Design review of a minibinder against a bacterial CBS domain-containing protein

Target sequence: MEDNTMKVRDVMQGQIYMISGLATVREAVSEMKAKGVTALVIERRHEDDEYGIISIDMIAERAIAMNKSLDRMNVYEVMDKPALTVADHMAVKYAVRLLSRLDHRRALVIEDGTACGLVTLRDMVLSYAAEPQG

Starting binder sequence: LEKLLEEFLDYLEAMSEYVPKYLKSLKKKGKLTKKIIEKFEKEFIEAFEEFEEDVEEELEEEEEEKKKKKKQ

The two are predicted to dock like this:
């Protein structure tokens, strides 16, 4: 159906969890495990600041693979800031294109300037492939 | 047609916001290259070409619908 465009808000994880940039990486992993998520959001310190994002793959690449202590690294040393953002009403096709071109696996979803969710390439691909499209 | 335009403009808005921040970050790290700039230039060109094709398909469909109504 050409008029039934899948939007980011239709496939995003609407529950996001925050963590301080000053927390240790071990604390971030513990929070991810406790909440059943693979990414956490770092809150803006003021309205002119940018959100950050930390994920399992960032921890793997930037801490564990580098033989770093998770207790001696802080979230801000591993996170991406500014986080890549997409609008909640963006078409999934274009969100996938954006993430792919920027070599990102996930983005923070923004509604009216405020973080409202997280979206991943995996979830978007799986949802997109479930639609019969030419 | 309006729906196709809104979706494309959302994409352009996202790119226009994020790409400069990303390029500035790469420059501060000494990793900004001409190849990276060319990658984004190519992406914008391809995105406009795909949008143009989508619009052409939509306009053709609208023209065929007009012909059906005239035959009534």
């Amino acid at each position: 159906m050409e008029d039934n465009t899948m939007k980011v808000r239709d496939v995003m994880q609407g529950q996001i969890y925050m963590i301080s940039g000053l927390a240790t990486v071990r604390e971030a992993v513990s929070e991810m495990k406790a909440k059943g998520v693979t990414a956490l959001v770092i809150e803006r310190r003021h309205e002119d600041d940018e959100y950050g994002i930390i994920s399992i793959d960032m921890i793997a690449e930037r801490a564990i693979a580098m033989n770093k202590s998770l207790d001696r690294m802080n979230v801000y040393e591993v996170m991406d800031k500014p986080a890549l953002t997409v609008a909640d009403h963006m078409a999934v096709k274009y969100a996938v294109r954006l993430l792919s071109r920027l070599d990102h696996r996930r983005a923070l979803v923004i509604e009216d300037g405020t973080a409202c969710g997280l979206v991943t390439l995996r979830d978007m691909v799986l949802s997109y492939a479930a639609e019969p499209q030419g | 047609l309006e729906k196709l335009l809104e979706e494309f403009l959302d994409y352009l808005e996202a790119m226009s916001e994020y790409v400069p921040k990303y390029l500035k970050s790469l420059k501060k790290k000494g990793k900004l290259t001409k190849k990276i700039i060319e990658k984004f230039e190519k992406e914008f060109i391809e995105a406009f070409e795909e949008f143009e094709e989508d619009v052409e398909e939509e306009l053709e469909e609208e023209e065929e619908e007009k012909k059906k109504k005239k035959k009534q």

The site on this CBS domain-containing protein centres on a helix bearing Tyr94, Arg97, Leu98, Arg101 and Leu102. Nearby target loops supply Thr5, Glu50, Pro82 to Leu84, His89 to Ala91, and His104. The 72-residue binder meets this surface with two helices. All structures and binding changes described here are computed rather than measured.

1. The first candidate puts leucine in place of Met15, a residue of the binder's first helix that rests against target Leu98. The mutation is predicted to boost binding greatly, making this the best design so far. Leu15 reaches both Leu98 and Leu102, and binder Tyr18 gains contact with target Pro82 and Ala83, although some polar contacts elsewhere are lost. The branched side chain probably fits this hydrophobic patch better.

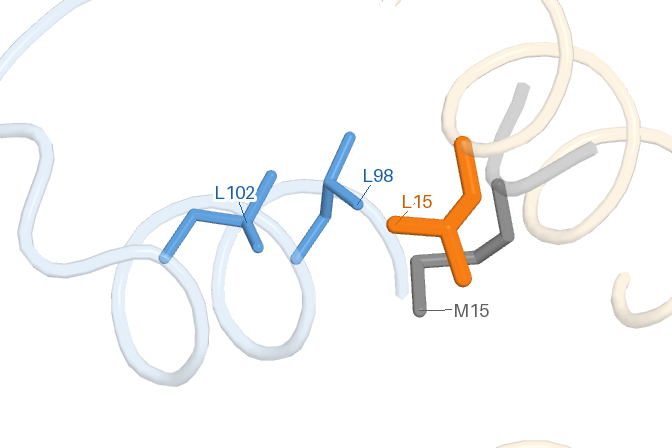
Leucine (orange) in place of Met15 (gray), with target Leu98 and Leu102 in blue. The close-ups each come from a single predicted structure, whose polar contacts are dashed; some don't hold up in repeat predictions, and the text doesn't count them.

2. Next come asparagine in place of Lys3, leucine in place of Glu7 and glutamate in place of Ala47. Lys3 hydrogen-bonds to target Thr5, Glu7 lies against target Ala91 and Tyr94, and Ala47 has no lasting contact. The predicted effect is strongly negative, and the mutations are dropped. The binder cannot be placed reliably, so the cause stays open.

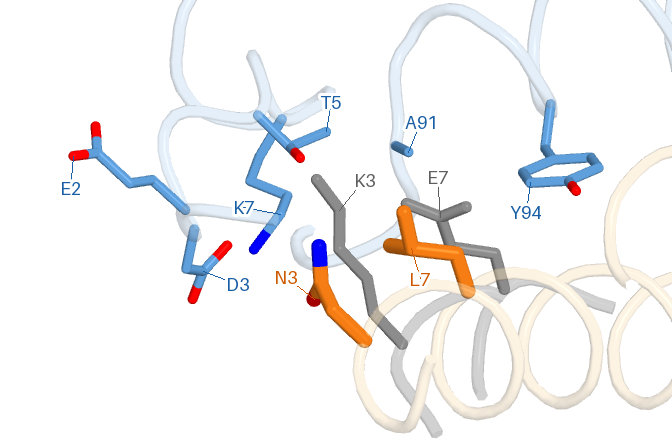
Leucine in place of Glu7 and asparagine in place of Lys3, with target Thr5, Ala91 and Tyr94.

3. The second helix takes leucine in place of Glu43, lysine in place of Glu61 and asparagine in place of Lys71. Only Glu43 engages the target, through packing and a salt bridge with Arg101. This candidate is expected to be a stronger binder and becomes the best design so far. Leu43 still lies along Arg101, while binder Glu46 also loses its salt bridge to that residue. Nonpolar contact with the arginine's stem may suit position 43, but the other mutations could contribute.

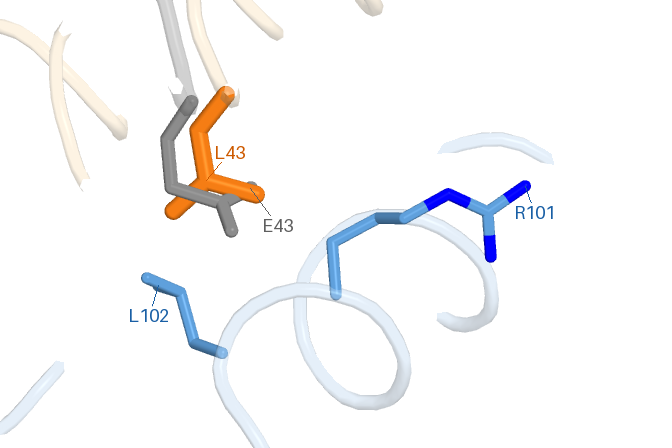
Leucine in place of Glu43, with target Arg101 and Leu102.

4. This candidate has asparagine in place of Pro20, valine in place of Ile45 and lysine in place of Glu49, none of which steadily contacts the target. The set is predicted to be beneficial and is carried forward. The new residues also stay off the interface, and small contact shifts elsewhere do not explain the gain. Removing a proline may let the first helix form more regularly.

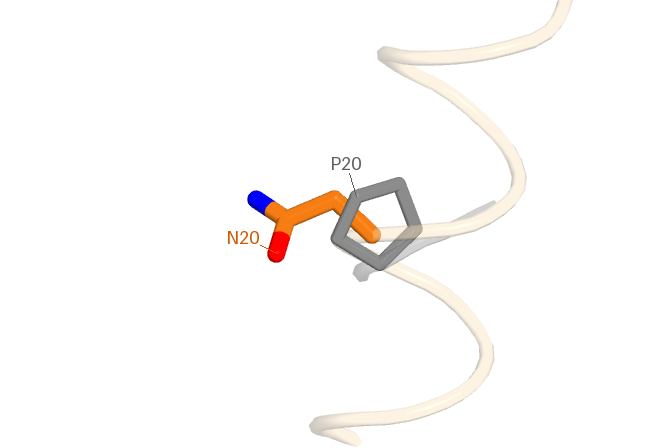
Asparagine in place of Pro20, with no target residue near enough to show.

5. Isoleucine goes in place of Glu7, tryptophan in place of Phe8 and glycine in place of Lys21. On the target, Glu7 touches Ala91 and Tyr94, Phe8 grazes Tyr94, and Lys21 meets Pro82 and forms a salt bridge with Glu50. Together they are predicted to diminish binding sharply and are discarded. Ile7 keeps only Tyr94, Trp8 gains nothing, Gly21 loses the salt bridge, and binder Tyr11 and Ala14 leave target Met90. Lost packing and a helix loosened by glycine are both plausible causes.

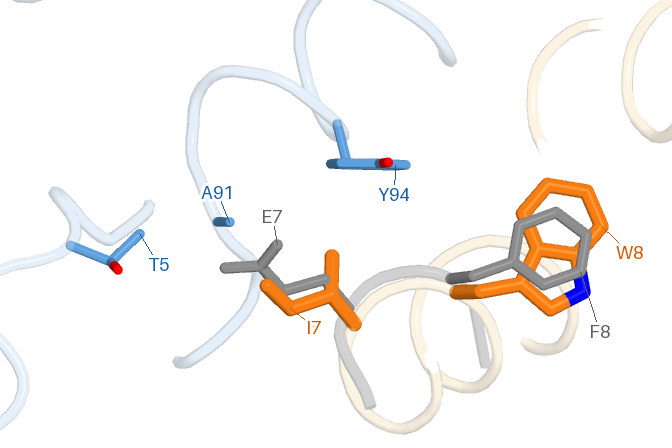
Isoleucine in place of Glu7 and tryptophan in place of Phe8, with target Thr5, Ala91 and Tyr94.

6. Here the binder has serine in place of Glu17, leucine in place of Tyr18 and glutamine in place of Glu50. Glu17 brushes target Thr85, while Tyr18 sits against target Ala83, Leu84 and Leu102 and hydrogen-bonds to His104. Binder Glu50 forms salt bridges with target Arg97 and Arg101. The result is expected to be a much weaker binder and is not kept. No dependable binding arrangement emerges, possibly because an aromatic anchor and a charged anchor disappear together.

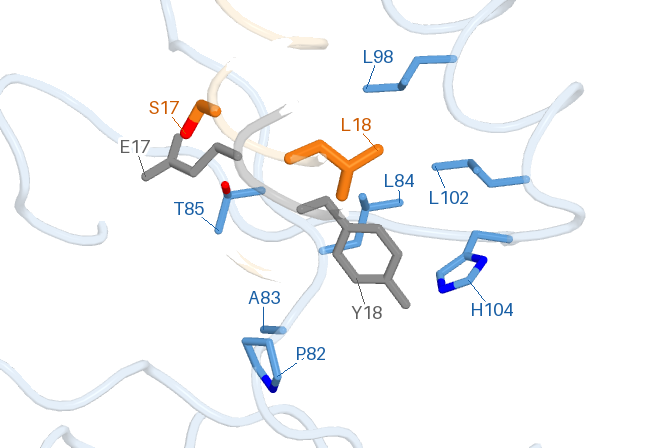
Leucine in place of Tyr18 and serine in place of Glu17, with target Ala83, Leu84, Thr85, Leu102 and His104.

7. Leucine in place of Tyr18 now comes with isoleucine in place of Lys3 and tryptophan in place of Tyr22. Tyr18 occupies its site beside target His104, Lys3 pairs with target Asp3, and Tyr22 touches target Pro82. The combination is predicted to be strongly deleterious and is set aside. The binder's position is again uncertain. The shared loss of Tyr18 makes it a suspect, though neither candidate isolates it.

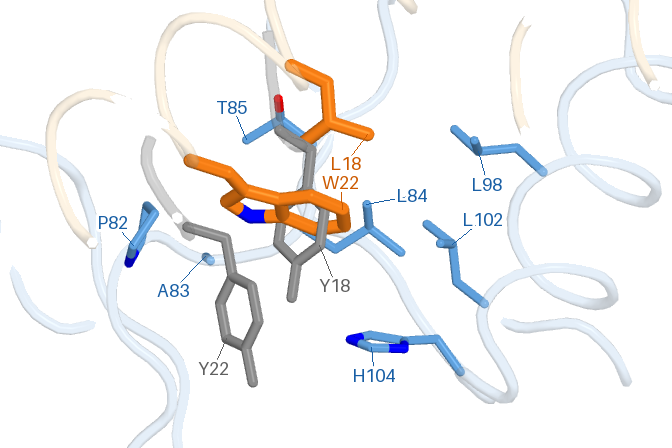
Leucine in place of Tyr18 and tryptophan in place of Tyr22, with target Pro82, Leu84, Leu102 and His104.

8. The mutations are histidine in place of Lys3, lysine in place of Leu4 and phenylalanine in place of Ser25. Lys3 has its salt bridge to target Asp3, Leu4 leans on target Tyr94, and Ser25 skims target Lys81 and Pro82. The predicted effect is negative, so the best design so far stands. Phe25 settles against Lys81 and Pro82, but His3 makes only glancing contacts and Lys4 leaves Tyr94. The losses near the binder's N-terminus may outweigh the added packing.

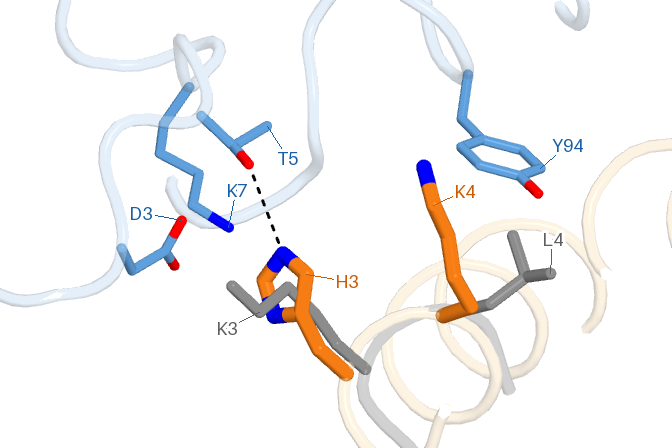
Histidine in place of Lys3 and lysine in place of Leu4, with target Asp3, Thr5, Lys7 and Tyr94.

9. This candidate carries valine in place of Phe8, serine in place of Lys21 and proline in place of Asp54. Phe8 grazes target Tyr94, Lys21 contacts target Glu50 and Pro82, and Asp54 hydrogen-bonds to Tyr94 and pairs with target Arg97. The mutations are predicted to diminish binding and are dropped. Ser21 hydrogen-bonds to target Glu50 and binder Phe51 reaches Tyr94, but Val8 and Pro54 make no steady contact. Proline may cost both the aspartate's bonds and some helix stability.

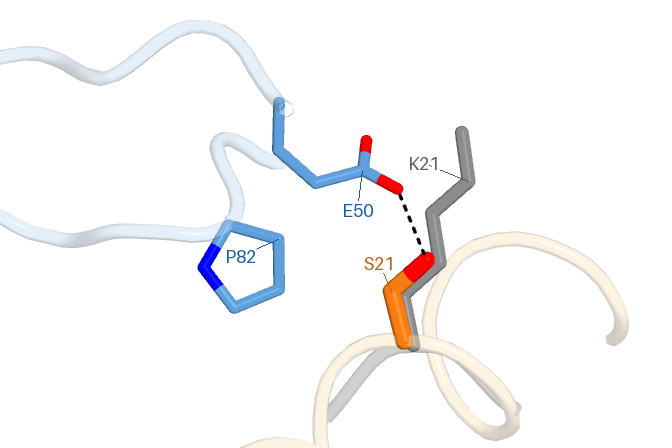
Serine in place of Lys21, with target Glu50 and Pro82.

10. A single mutation puts leucine in place of Glu17, which only just reaches target Thr85. It is predicted to be neutral and is not adopted. Leu17 touches Thr85 just as lightly, suggesting that this position is too peripheral for a hydrophobic side chain to help.

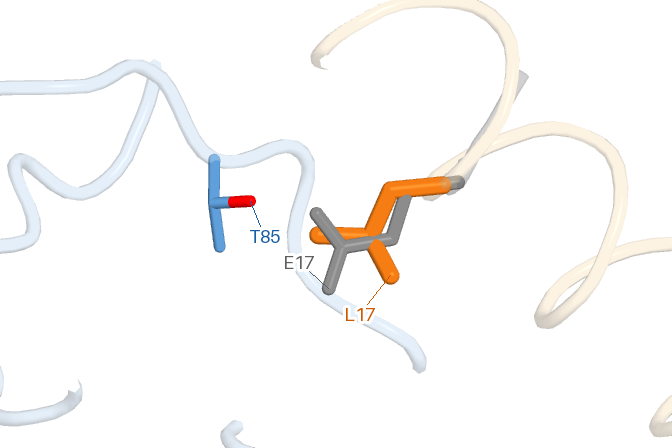
Leucine in place of Glu17, with target Thr85.

11. The binder receives isoleucine in place of Asp10, phenylalanine in place of Tyr11 and aspartate in place of Glu50. Asp10 skims target His89 and Met90, Tyr11 spans target Met90, Tyr94, Arg97 and Leu98, and Glu50 pairs with target Arg97 and Arg101. The predicted effect is negligible, leaving the best design so far unchanged. Ile10 sits more firmly against His89 and Met90, Phe11 keeps all but Met90, and Asp50 preserves the salt bridges. Retaining the ring and the negative charge probably accounts for the tolerance, though gains and losses could cancel.

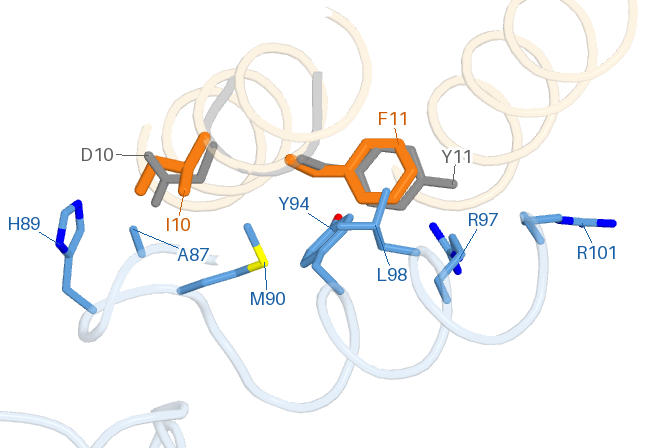
Phenylalanine in place of Tyr11 and isoleucine in place of Asp10, with target His89, Met90, Tyr94, Arg97 and Leu98.

12. Aspartate goes in place of Glu7, serine in place of Ala14 and glutamate in place of Leu43. On the target, Glu7 touches Ala91 and Tyr94, Ala14 touches Met90, and Leu43 touches Arg101. This candidate is expected to be a weaker binder and is discarded. Asp7 loses Ala91, Ser14 makes only faint contacts, and binder Tyr11 leaves Met90. Glu43 restores the salt bridge to Arg101, which apparently does not make up for the lost packing.

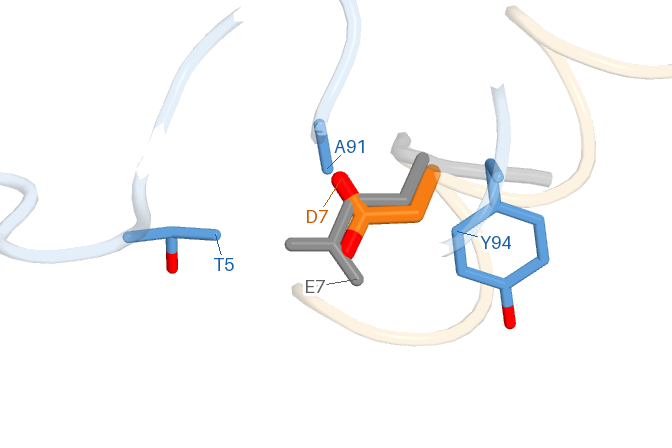
Aspartate in place of Glu7, with target Thr5, Ala91 and Tyr94.

13. Next are lysine in place of Glu13, alanine in place of Lys21 and glutamine in place of Glu46. Only Lys21 has steady contacts, lying against target Pro82 and pairing with target Glu50. The predicted effect is positive, and all three join the best design so far. Ala21 still touches both residues without the salt bridge, Gln46 brushes target Arg101, and Lys13 stays clear. The contacts do not explain the gain, though alanine's preference for helices or the altered charge balance may help.

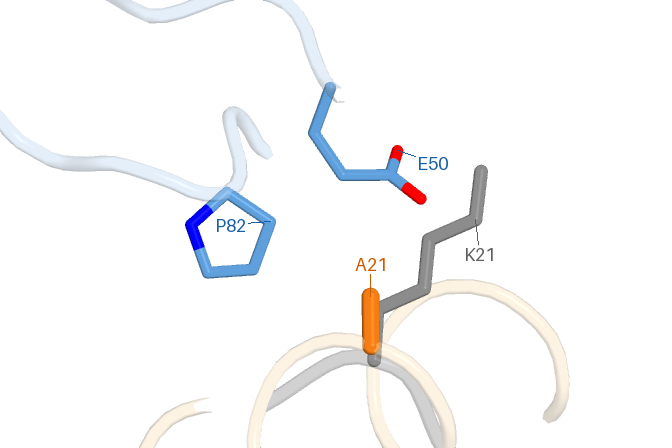
Alanine in place of Lys21, with target Glu50 and Pro82.

14. Isoleucine is put in place of each of Tyr18, Ala21 and Phe40. Tyr18 contacts target Ala83, Leu84, Leu102 and His104, Ala21 meets target Glu50 and Pro82, and Phe40 grazes Leu102. These mutations are predicted to be severely deleterious and are not retained. The modelled complex is too uncertain to read contacts from. Isoleucine probably cannot stand in for the ring at position 18, and its branching near the backbone may also strain the helices.

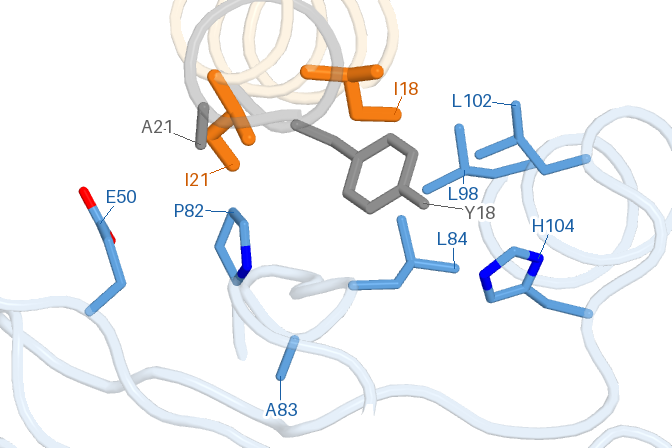
Isoleucine in place of Tyr18 and Ala21, with target Glu50, Pro82, Leu84, Leu102 and His104.

15. This binder has leucine in place of Lys3, phenylalanine in place of Tyr18 and phenylalanine in place of Glu50. Lys3 hydrogen-bonds to target Thr5 and Tyr18 to target His104, while Glu50 pairs with target Arg97 and Arg101. The set is predicted to diminish binding and is dropped. Phe18 keeps the tyrosine's packing and adds target Pro82, Phe50 lies against both arginines, and Leu3 makes little contact. The missing hydrogen bonds and salt bridges are the likely cost, but their shares cannot be separated.

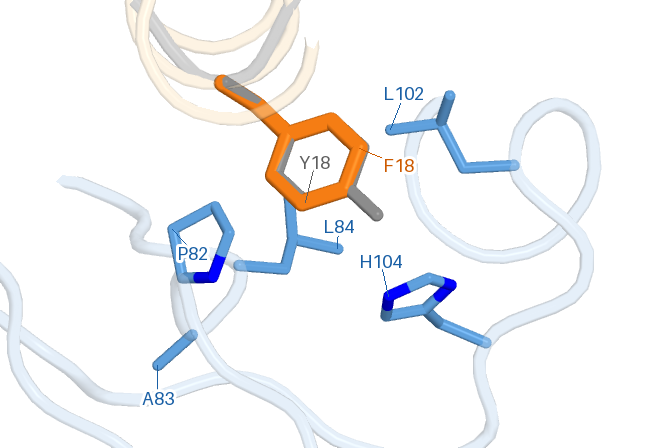
Phenylalanine in place of Tyr18, with target Pro82, Ala83, Leu84, Leu102 and His104.

16. The binder takes aspartate in place of Tyr11, isoleucine in place of Tyr18 and glutamine in place of Glu50. Tyr11 covers the target patch around Tyr94 and Leu98, Tyr18 covers the one around Leu84 and His104, and Glu50 pairs with the arginines. This candidate is expected to be a far weaker binder and is not kept. It has no trustworthy placement on the target, plausibly because both rings and the acid are removed at once.

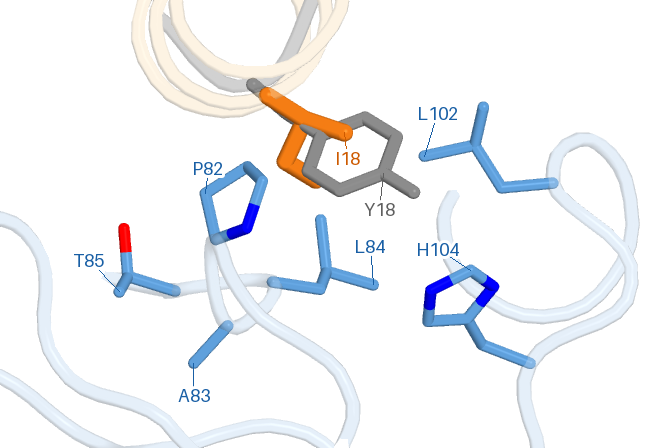
Isoleucine in place of Tyr18, laid onto the earlier design's pose, with target Ala83, Leu84, Leu102 and His104.

The best design overall is candidate 13, which has a confidently modelled interface and is expected to be a much stronger binder than the start. It combines the mutations of candidates 1, 3, 4 and 13: Lys13, Leu15, Asn20, Ala21, Leu43, Val45, Gln46, Lys49, Lys61 and Asn71.

Final binder sequence: LEKLLEEFLDYLKALSEYVNAYLKSLKKKGKLTKKIIEKFEKLFVQAFKEFEEDVEEELEKEEEEKKKKKNQ

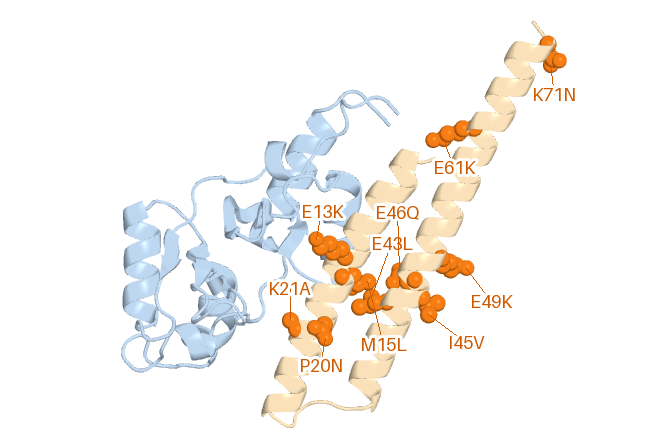
The whole final complex, with the target in pale blue, the binder in pale orange and side chains that differ from the start as orange spheres.

The predictions favor a hydrophobic stripe along the binder's first helix. Leucine at position 15, against target Leu98 and Leu102, is the only gain traced to a single mutation. Position 11 suits an aromatic ring, tyrosine or apparently phenylalanine, over target Tyr94, Arg97 and Leu98. Position 18 suits tyrosine, which covers target Ala83, Leu84 and Leu102 and hydrogen-bonds to His104.

On the second helix, the predictions favor acids at positions 50 and 54, facing the target's arginines, while leucine serves at position 43 beside Arg101. At the edges, they favor keeping binder Lys3, Leu4 and Glu7 near target Thr5, Ala91 and Tyr94, and alanine suffices at position 21.

The clearest thing to avoid is an aliphatic residue at position 18, since every candidate with one shows a large predicted loss. Aspartate at position 11, an uncharged residue at position 50, and glycine or proline introduced into the helices also accompany weaker predicted binding. These cautions all come from combined mutations, so each remains an inference.